Designing a nanobody against COX assembly mitochondrial protein

The nanobody covers a mostly helical surface of COX assembly mitochondrial protein, a bilaterian sequence that may be a single domain. The patch mixes charged and hydrophobic side chains from both ends of the chain. Every structure here is computed, and every gain, loss or tie is an estimate rather than a measurement.

Target: MLTGDPEDRSLRNIEIDVLIPKKMRDKARDEICTEEVKAFTECCKNSSIFMVITCRKENTALKNCLDKWYQNEEFKNKCKEEYLDERSEFRRTGIPRKHNK

Starting nanobody: QVQLQESGGGLVQPGGSLRLSCAASGDTSSIIAVGWYRQSPGKQRELVATILSDGETDHVYSVKGRFTISRENAKNAWYLQMNSLKPEDTGVYYCHALDRGYEDSWGQGTQVTVSS

A model of the two together, with the target as the first chain:
């Protein structure tokens, strides 16, 4: 059976252990911890090779925000459902979401 | 459809190194993740390391600092550099690809044996 079933809601280990955690980190970074990302990014623009040292406060704030949301079970379940919905939609239509063609 | 072929396995002494290669053919532009798995005798196949299409990597704790997954940019090839090998690393190593249709592709496996 080579074509994925859009109605399948089961997850493979790579999805559980890698892809959904990555979705959580990306979503937290891009949509939730945006002020922390902005602050760290601006500090890094003004720093050289030693940016981890000179931007330690900004880096710590970002890590704390990301860790908080990564440990949140409700957020994890939301990301899992979004992952499955995106997979089901792709299996149904063949149209990738936010892919650069 | 993606086809995968592993190479680089063999017999090596403890402390030695090996570099496994995974070459892909077919519709390789659809690949979103590549992983190396290993299967020790009598055990289930376990994920060892992954690399995503954006370059992000992850390694299981037991191989962290010893194994490194990488991709050769201009080619459809992935590598697992294995350093400081231990007898418990012995097993068949499989390359796996997940495509954007969420379908699996597996190689046939390459044997790695770490023994005196």
């Amino acid at each position: 059976m080579l074509t994925g079933d859009p109605e399948d809601r089961s997850l493979r280990n790579i999805e559980i252990d890698v892809l959904i955690p990555k979705k959580m980190r990306d979503k937290a970074r891009d949509e939730i911890c945006t002020e922390e990302v902005k602050a760290f990014t601006e500090c890094c623009k003004n720093s050289s090779i030693f940016m981890v040292i000179t931007c330690r406060k900004e880096n710590t704030a970002l890590k704390n925000c990301l860790d908080k949301w990564y440990q949140n079970e409700e957020f994890k379940n939301k990301c899992k459902e979004e992952y499955l919905d995106e997979r089901s939609e792709f299996r149904r239509t063949g149209i990738p979401r936010k892919h650069n063609k | 459809q993606v086809q995968l072929q592993e190479s680089g396995g063999g017999l090596v002494q403890p402390g030695g190194s090996l570099r496994l290669s995974c070459a892909a053919s077919g519709d390789t532009s659809s690949i979103i993740a590549v992983g190396w798995y290993r299967q020790s005798p009598g055990k289930q196949r376990e994920l060892v390391a992954t690399i995503l299409s954006d370059g992000e990597t992850d390694h299981v704790y037991s191989v962290k600092g010893r194994f490194t997954i990488s991709r050769e940019n201009a080619k459809n090839a992935w590598y697992l550099q294995m350093n400081s090998l231990k007898p418990e690393d012995t097993g068949v190593y499989y390359c796996h690809a997940l495509d954007r249709g969420y379908e699996d592709s597996w190689g046939q496996g390459t044997q790695v044996t770490v023994s005196s």

Numbering runs sequentially along each chain, not by an antibody scheme. Each round alters the working design, the best so far.

Round 1 is Y102E in CDR3. The binder's Tyr102 packs against target Tyr83, Arg87 and Phe90 and hydrogen-bonds through backbone to target Arg12. Set against the working design, the variant is a weaker predicted binder and is dropped. It has no reliable pose, but glutamate probably cannot replace the ring's broad contact.

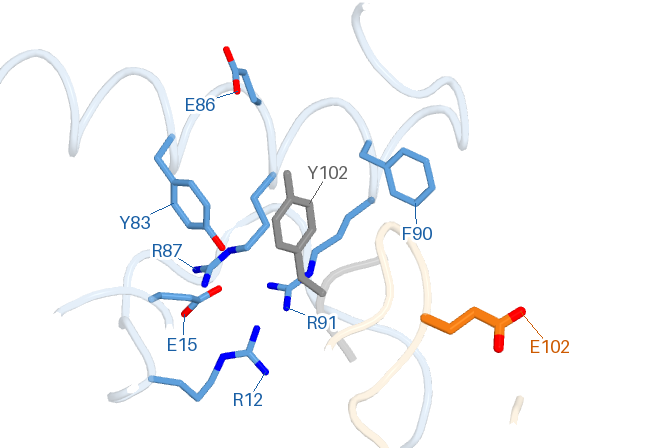
Y102E laid onto the earlier pose near target Arg12, Tyr83, Arg87 and Phe90, with the old side chain gray, the new one orange and the target blue. Throughout, dashed lines are the polar contacts of just the one model drawn; only those that persist from model to model count as bonds in the text.

Round 2 is L98F in CDR3, where the leucine only grazes target Arg12, Ile14 and Leu19. Swap in phenylalanine and the nanobody ends up a stronger predicted binder, which becomes the working design. The ring packs against all three residues and target Glu15, apparently filling space that leucine leaves open.

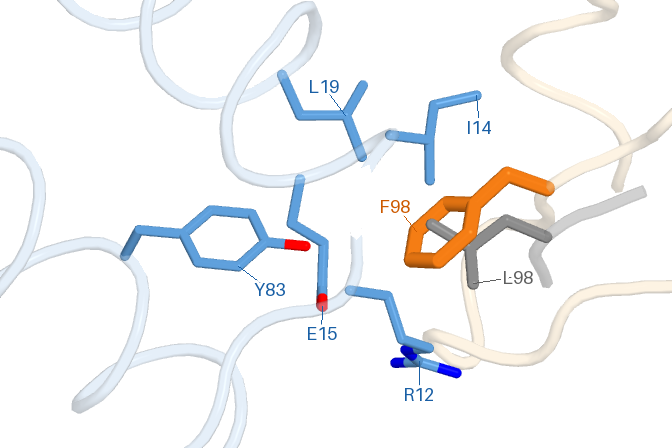
L98F with target Arg12, Ile14, Glu15 and Leu19.

Round 3 is D54G in CDR2, where the aspartate forms a salt bridge with target Lys22. With glycine included, the binder is expected to fall far short of the working design, so Asp54 stays. No dependable pose emerges. Losing the charge pair is a likely cause, and glycine may also loosen the loop.

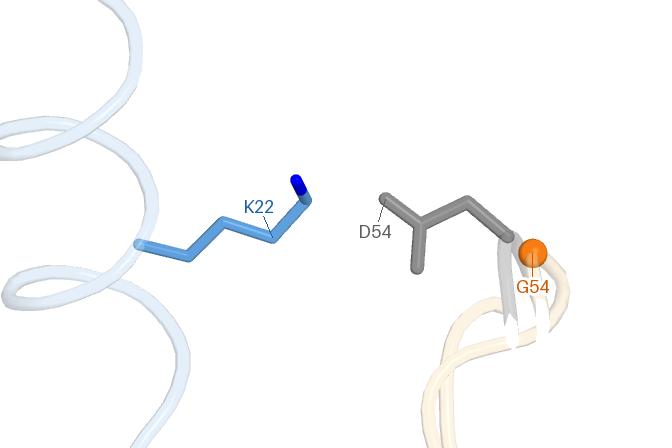
D54G laid onto the earlier pose beside target Lys22.

Round 4 combines F98Y, Y102A and D104E in CDR3. The binder's Phe98 and Tyr102 hold the contacts described above, and its Asp104 pairs with target Arg12. The variant shows much poorer predicted binding and is dropped. Tyr98 keeps the packing and adds a hydrogen bond to target Glu15, Glu104 keeps the salt bridge, and Ala102 touches only target Arg87. The binder's Arg100 now meets target Phe90 and Pro96, and its Glu56 lies near the like-charged target Asp26. The missing ring at 102 is a plausible cause, though the swaps are not separated.

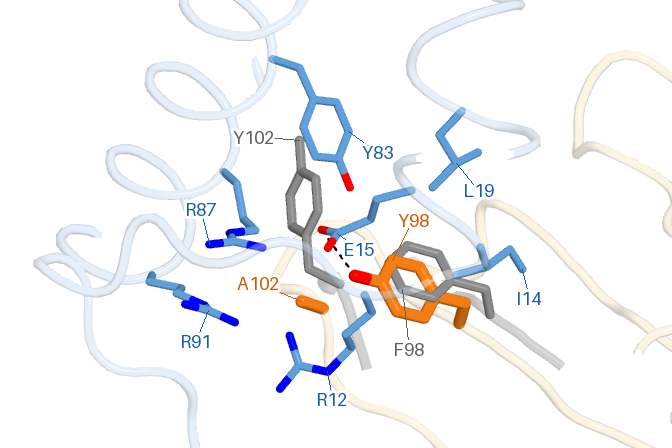
F98Y and Y102A with target Arg12, Glu15, Tyr83 and Arg87.

Round 5 revisits Y102E, now alongside Phe98, with the tyrosine still lying on target Tyr83, Arg87 and Phe90. The predicted verdict is severe impairment, and Tyr102 stays. Again the pose is uncertain. Better packing at 98 does not seem to make up for this ring.

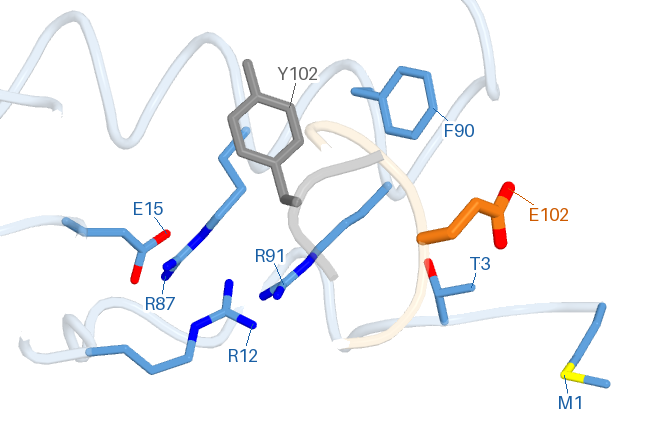
Y102E laid onto the earlier pose near target Arg12, Arg87 and Phe90.

Round 6 is G101V in CDR3, where the glycine just brushes target Phe90. Against the working design, the variant is a far weaker binder in the model and is discarded. With no trustworthy pose, contacts cannot explain this. The loop may need a backbone shape that glycine allows and branched valine resists.

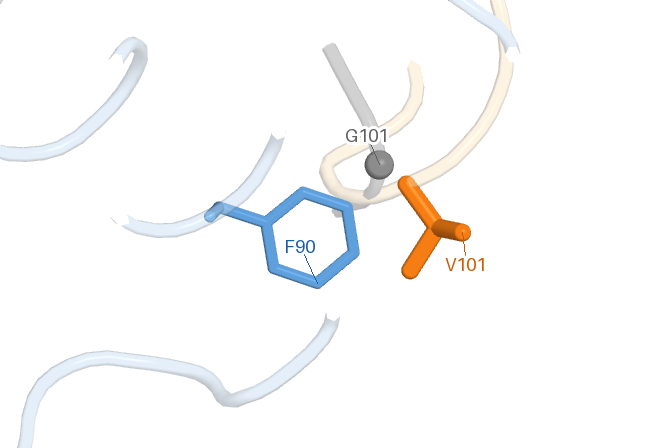
G101V laid onto the earlier pose beside target Phe90.

Round 7 combines I32L in CDR1 with R100T and Y102T in CDR3. The binder's Ile32 packs on target Leu19, its Arg100 skims target Phe90, and its Tyr102 sits as before. Swap in all three and predicted binding ends up far weaker, so none is kept. There is no credible pose. The result fits the earlier losses of Tyr102 but cannot be pinned on one swap.

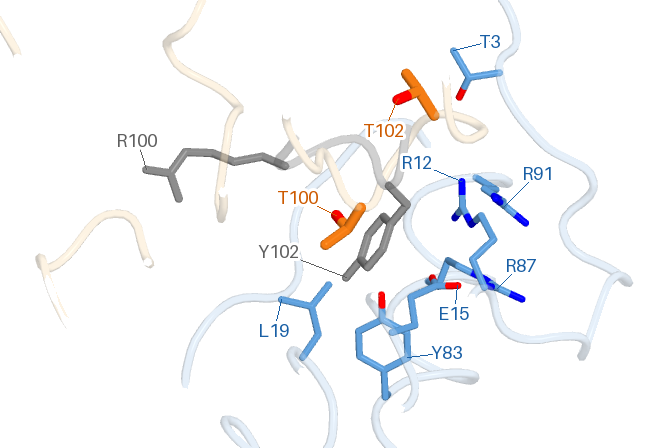
Y102T and R100T laid onto the earlier pose near target Arg12, Tyr83 and Arg87.

Round 8 is D104E alone, replacing the aspartate that forms a salt bridge with target Arg12. With it, the nanobody is expected to outbind the working design, and it takes over that role. Glu104 packs against the arginine without the salt bridge. The longer side chain may fit more comfortably, but the contacts do not explain the gain. This swap is at least unlikely to have caused the loss in round 4.

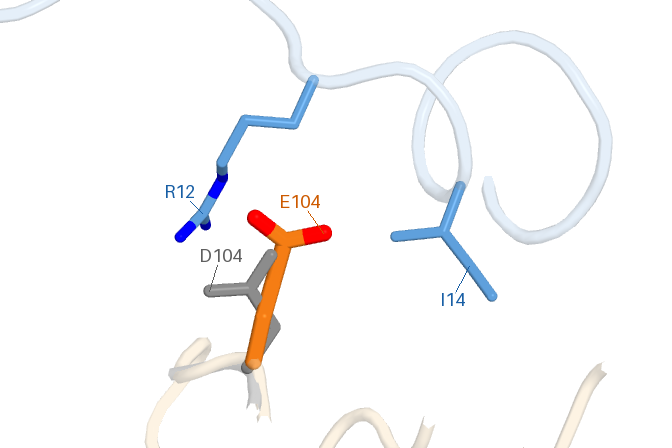
D104E with target Arg12 and Ile14.

Round 9 is I32L alone. In the current model, the isoleucine makes only glancing contact with target Leu19. The variant shows essentially unchanged predicted binding, and Ile32 stays. Leucine lightly touches target Leu19 and Lys101, suggesting that either hydrophobic shape serves at this edge.

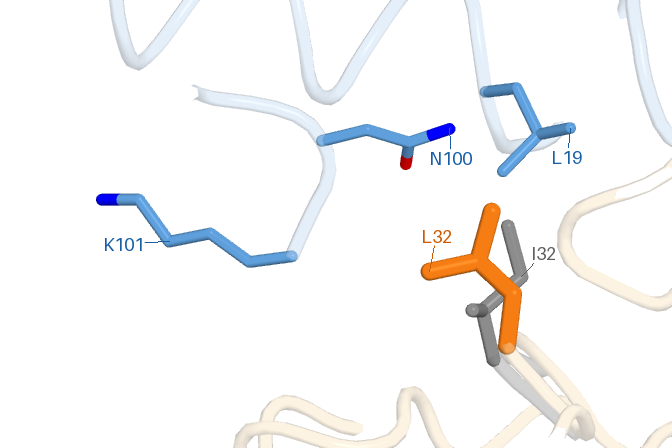
I32L with target Leu19, Asn100 and Lys101.

Round 10 is F98H, replacing the ring that rests on target Arg12, Ile14, Glu15 and Leu19. If histidine is introduced, the computed verdict is impairment, so Phe98 stays. His98 keeps three of these partners but loses Arg12, which now forms a salt bridge with the binder's Glu104. A smaller, more polar ring probably covers this partly hydrophobic patch less well.

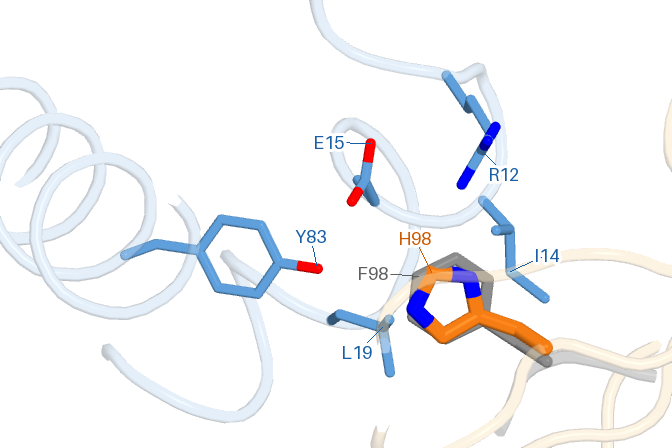
F98H with target Arg12, Ile14, Glu15 and Leu19.

Round 11 is T28I in CDR1, where the threonine has no lasting contact with the target. The variant is predicted to be about equivalent to the working design and is not adopted. Isoleucine makes no steady contact either, which likely explains the tie.

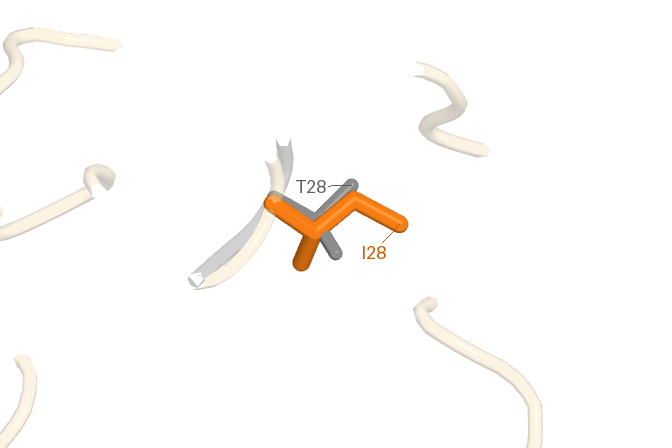
T28I, with no target residue close enough to draw.

Round 12 is S29D, at a neighboring CDR1 serine that also stays clear of the target. Swap in aspartate and the nanobody is modelled as binding much like the working design, so Ser29 remains. The new charge finds no partner and presumably sits in solvent.

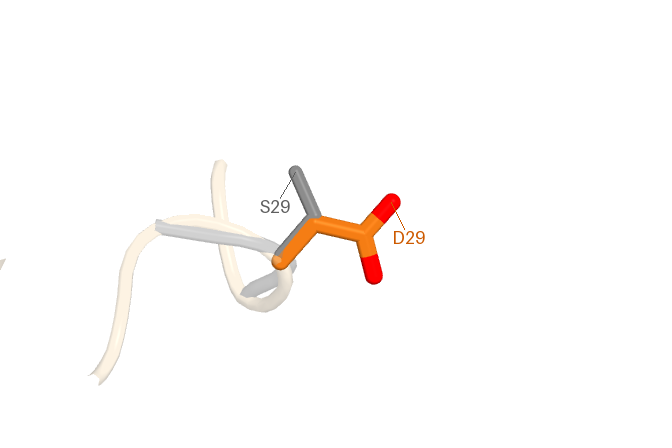
S29D, with no target residue close enough to draw.

Round 13 combines T28I and I31L in CDR1 with D58Y in CDR2. None of the old residues touches the target consistently. With these included, the nanobody is predicted to outbind the working design, and all three are carried forward. Tyr58 packs on target Asp17 and Val18, while Ile28 and Leu31 remain out of contact. The binder's Ile32 now packs on target Leu19, and its framework Tyr37 packs on target Asn13 and hydrogen-bonds to the backbone of target Ile14. Trading an acid for a ring beside Asp17 is an appealing explanation, but D58Y is not tested alone, so the credit belongs to the set.

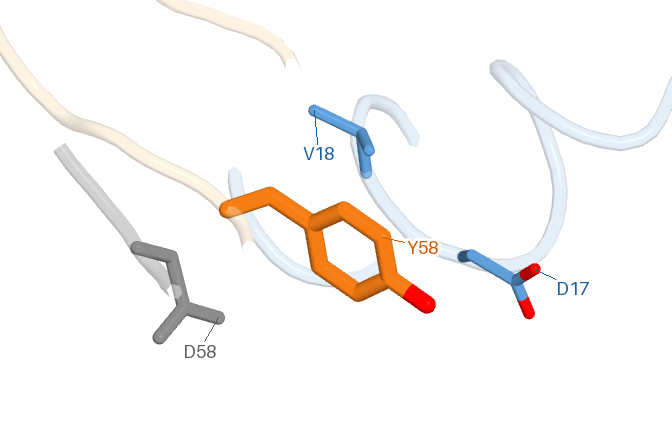
D58Y with target Asp17 and Val18.

Round 14 is E56D in CDR2. The glutamate forms salt bridges with target Lys22 and Arg25 while lying near target Asp26. The variant shows about the same predicted binding, and Glu56 stays. The shorter Asp56 keeps only the Lys22 bridge but escapes the like charge, so the two effects may cancel.

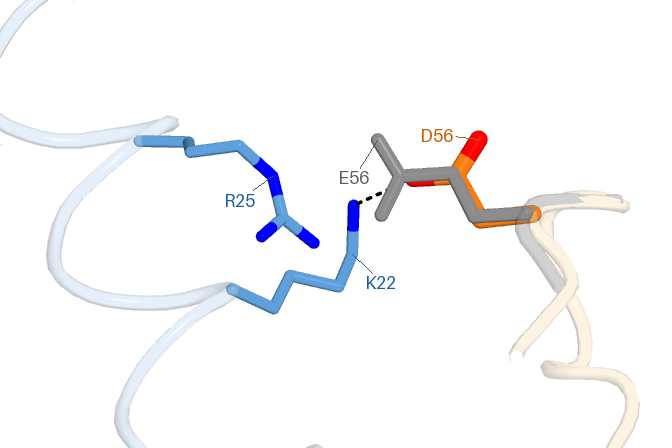
E56D with target Lys22 and Arg25.

Round 15 is F98E, again replacing the ring on target Arg12, Ile14, Glu15 and Leu19. The computed verdict is a large impairment, and Phe98 stays. Glu98 still packs on Ile14 and Leu19, and both it and the binder's Glu104 form salt bridges with Arg12. However, it sits close to the negative Glu15. That repulsion and the cost of putting a charge against hydrophobic residues probably outweigh the new bridges.

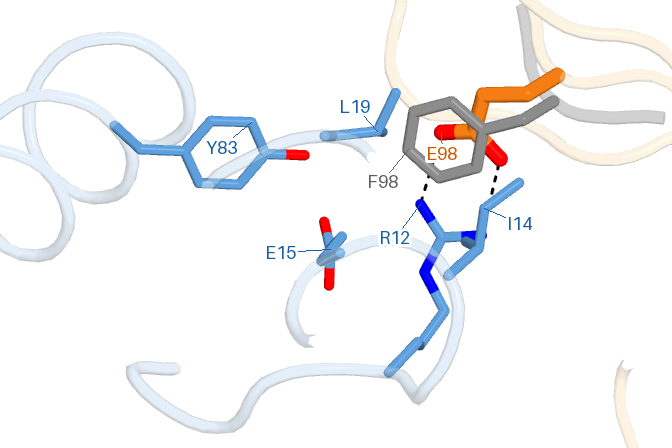
F98E with target Arg12, Ile14, Glu15 and Leu19.

Round 16 combines F98Y, Y102R and E104D. The binder's Phe98 and Tyr102 occupy their usual patches, and its Glu104 lies against target Arg12. Set against the working design, the variant is a far weaker predicted binder and is dropped. Tyr98 keeps its packing and hydrogen-bonds to target Glu15 and Tyr83, Asp104 bridges to Arg12, and the binder's Gly101 gains a backbone hydrogen bond with target Gly4. Arg102 keeps only the backbone bond to Arg12. The binder's Ile32 loses target Leu19, its Tyr58 loses target Asp17, and its Glu56 no longer neighbors target Asp26. Lost packing may outweigh the added polar contacts, though no single swap can be blamed.

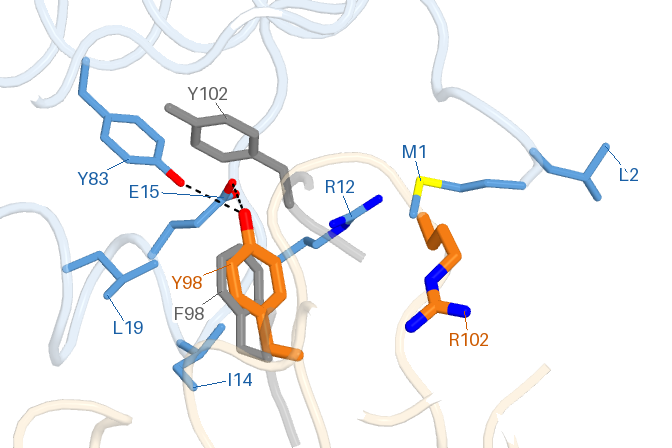
F98Y and Y102R with target Arg12, Ile14, Glu15 and Tyr83.

The best design comes from round 13 and carries T28I, I31L, D58Y, L98F and D104E. It is predicted to bind far better than the start, with a confidently modelled interface.

Final nanobody: QVQLQESGGGLVQPGGSLRLSCAASGDISSLIAVGWYRQSPGKQRELVATILSDGETYHVYSVKGRFTISRENAKNAWYLQMNSLKPEDTGVYYCHAFDRGYEESWGQGTQVTVSS

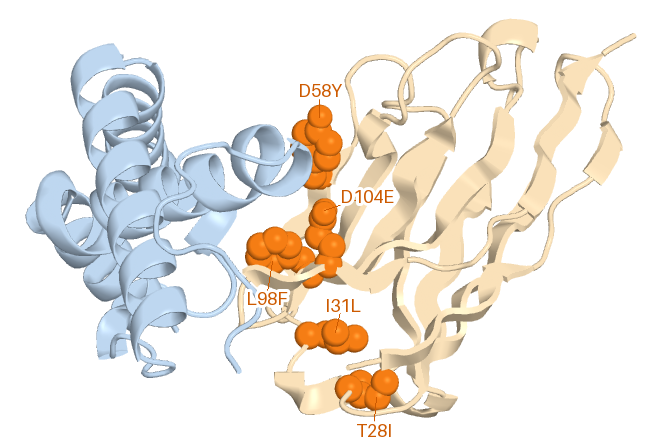
The final complex, with the target pale blue, the binder pale orange and side chains that differ from the start as orange spheres.

For this target, the predictions favor two aromatic anchors in CDR3: phenylalanine at 98, over target Arg12, Ile14, Glu15 and Leu19, and tyrosine at 102, against target Tyr83, Arg87 and Phe90. They also favor glycine at binder position 101 and glutamate over aspartate at 104. In CDR2, they favor acids facing target Lys22, with aspartate at 54 and either acid at 56. The binder's Tyr37, Thr50, Leu52, Tyr58 and His96 cover the target helix around Ile14 and Val18, although none is tested alone. Binder position 32 accepts isoleucine or leucine, and single swaps at 28 and 29 matter little. The changes to avoid are histidine or an acid at 98, valine at 101, glycine at 54 and loss of the ring at 102. In these models, extra salt bridges and hydrogen bonds do not make up for lost aromatic packing.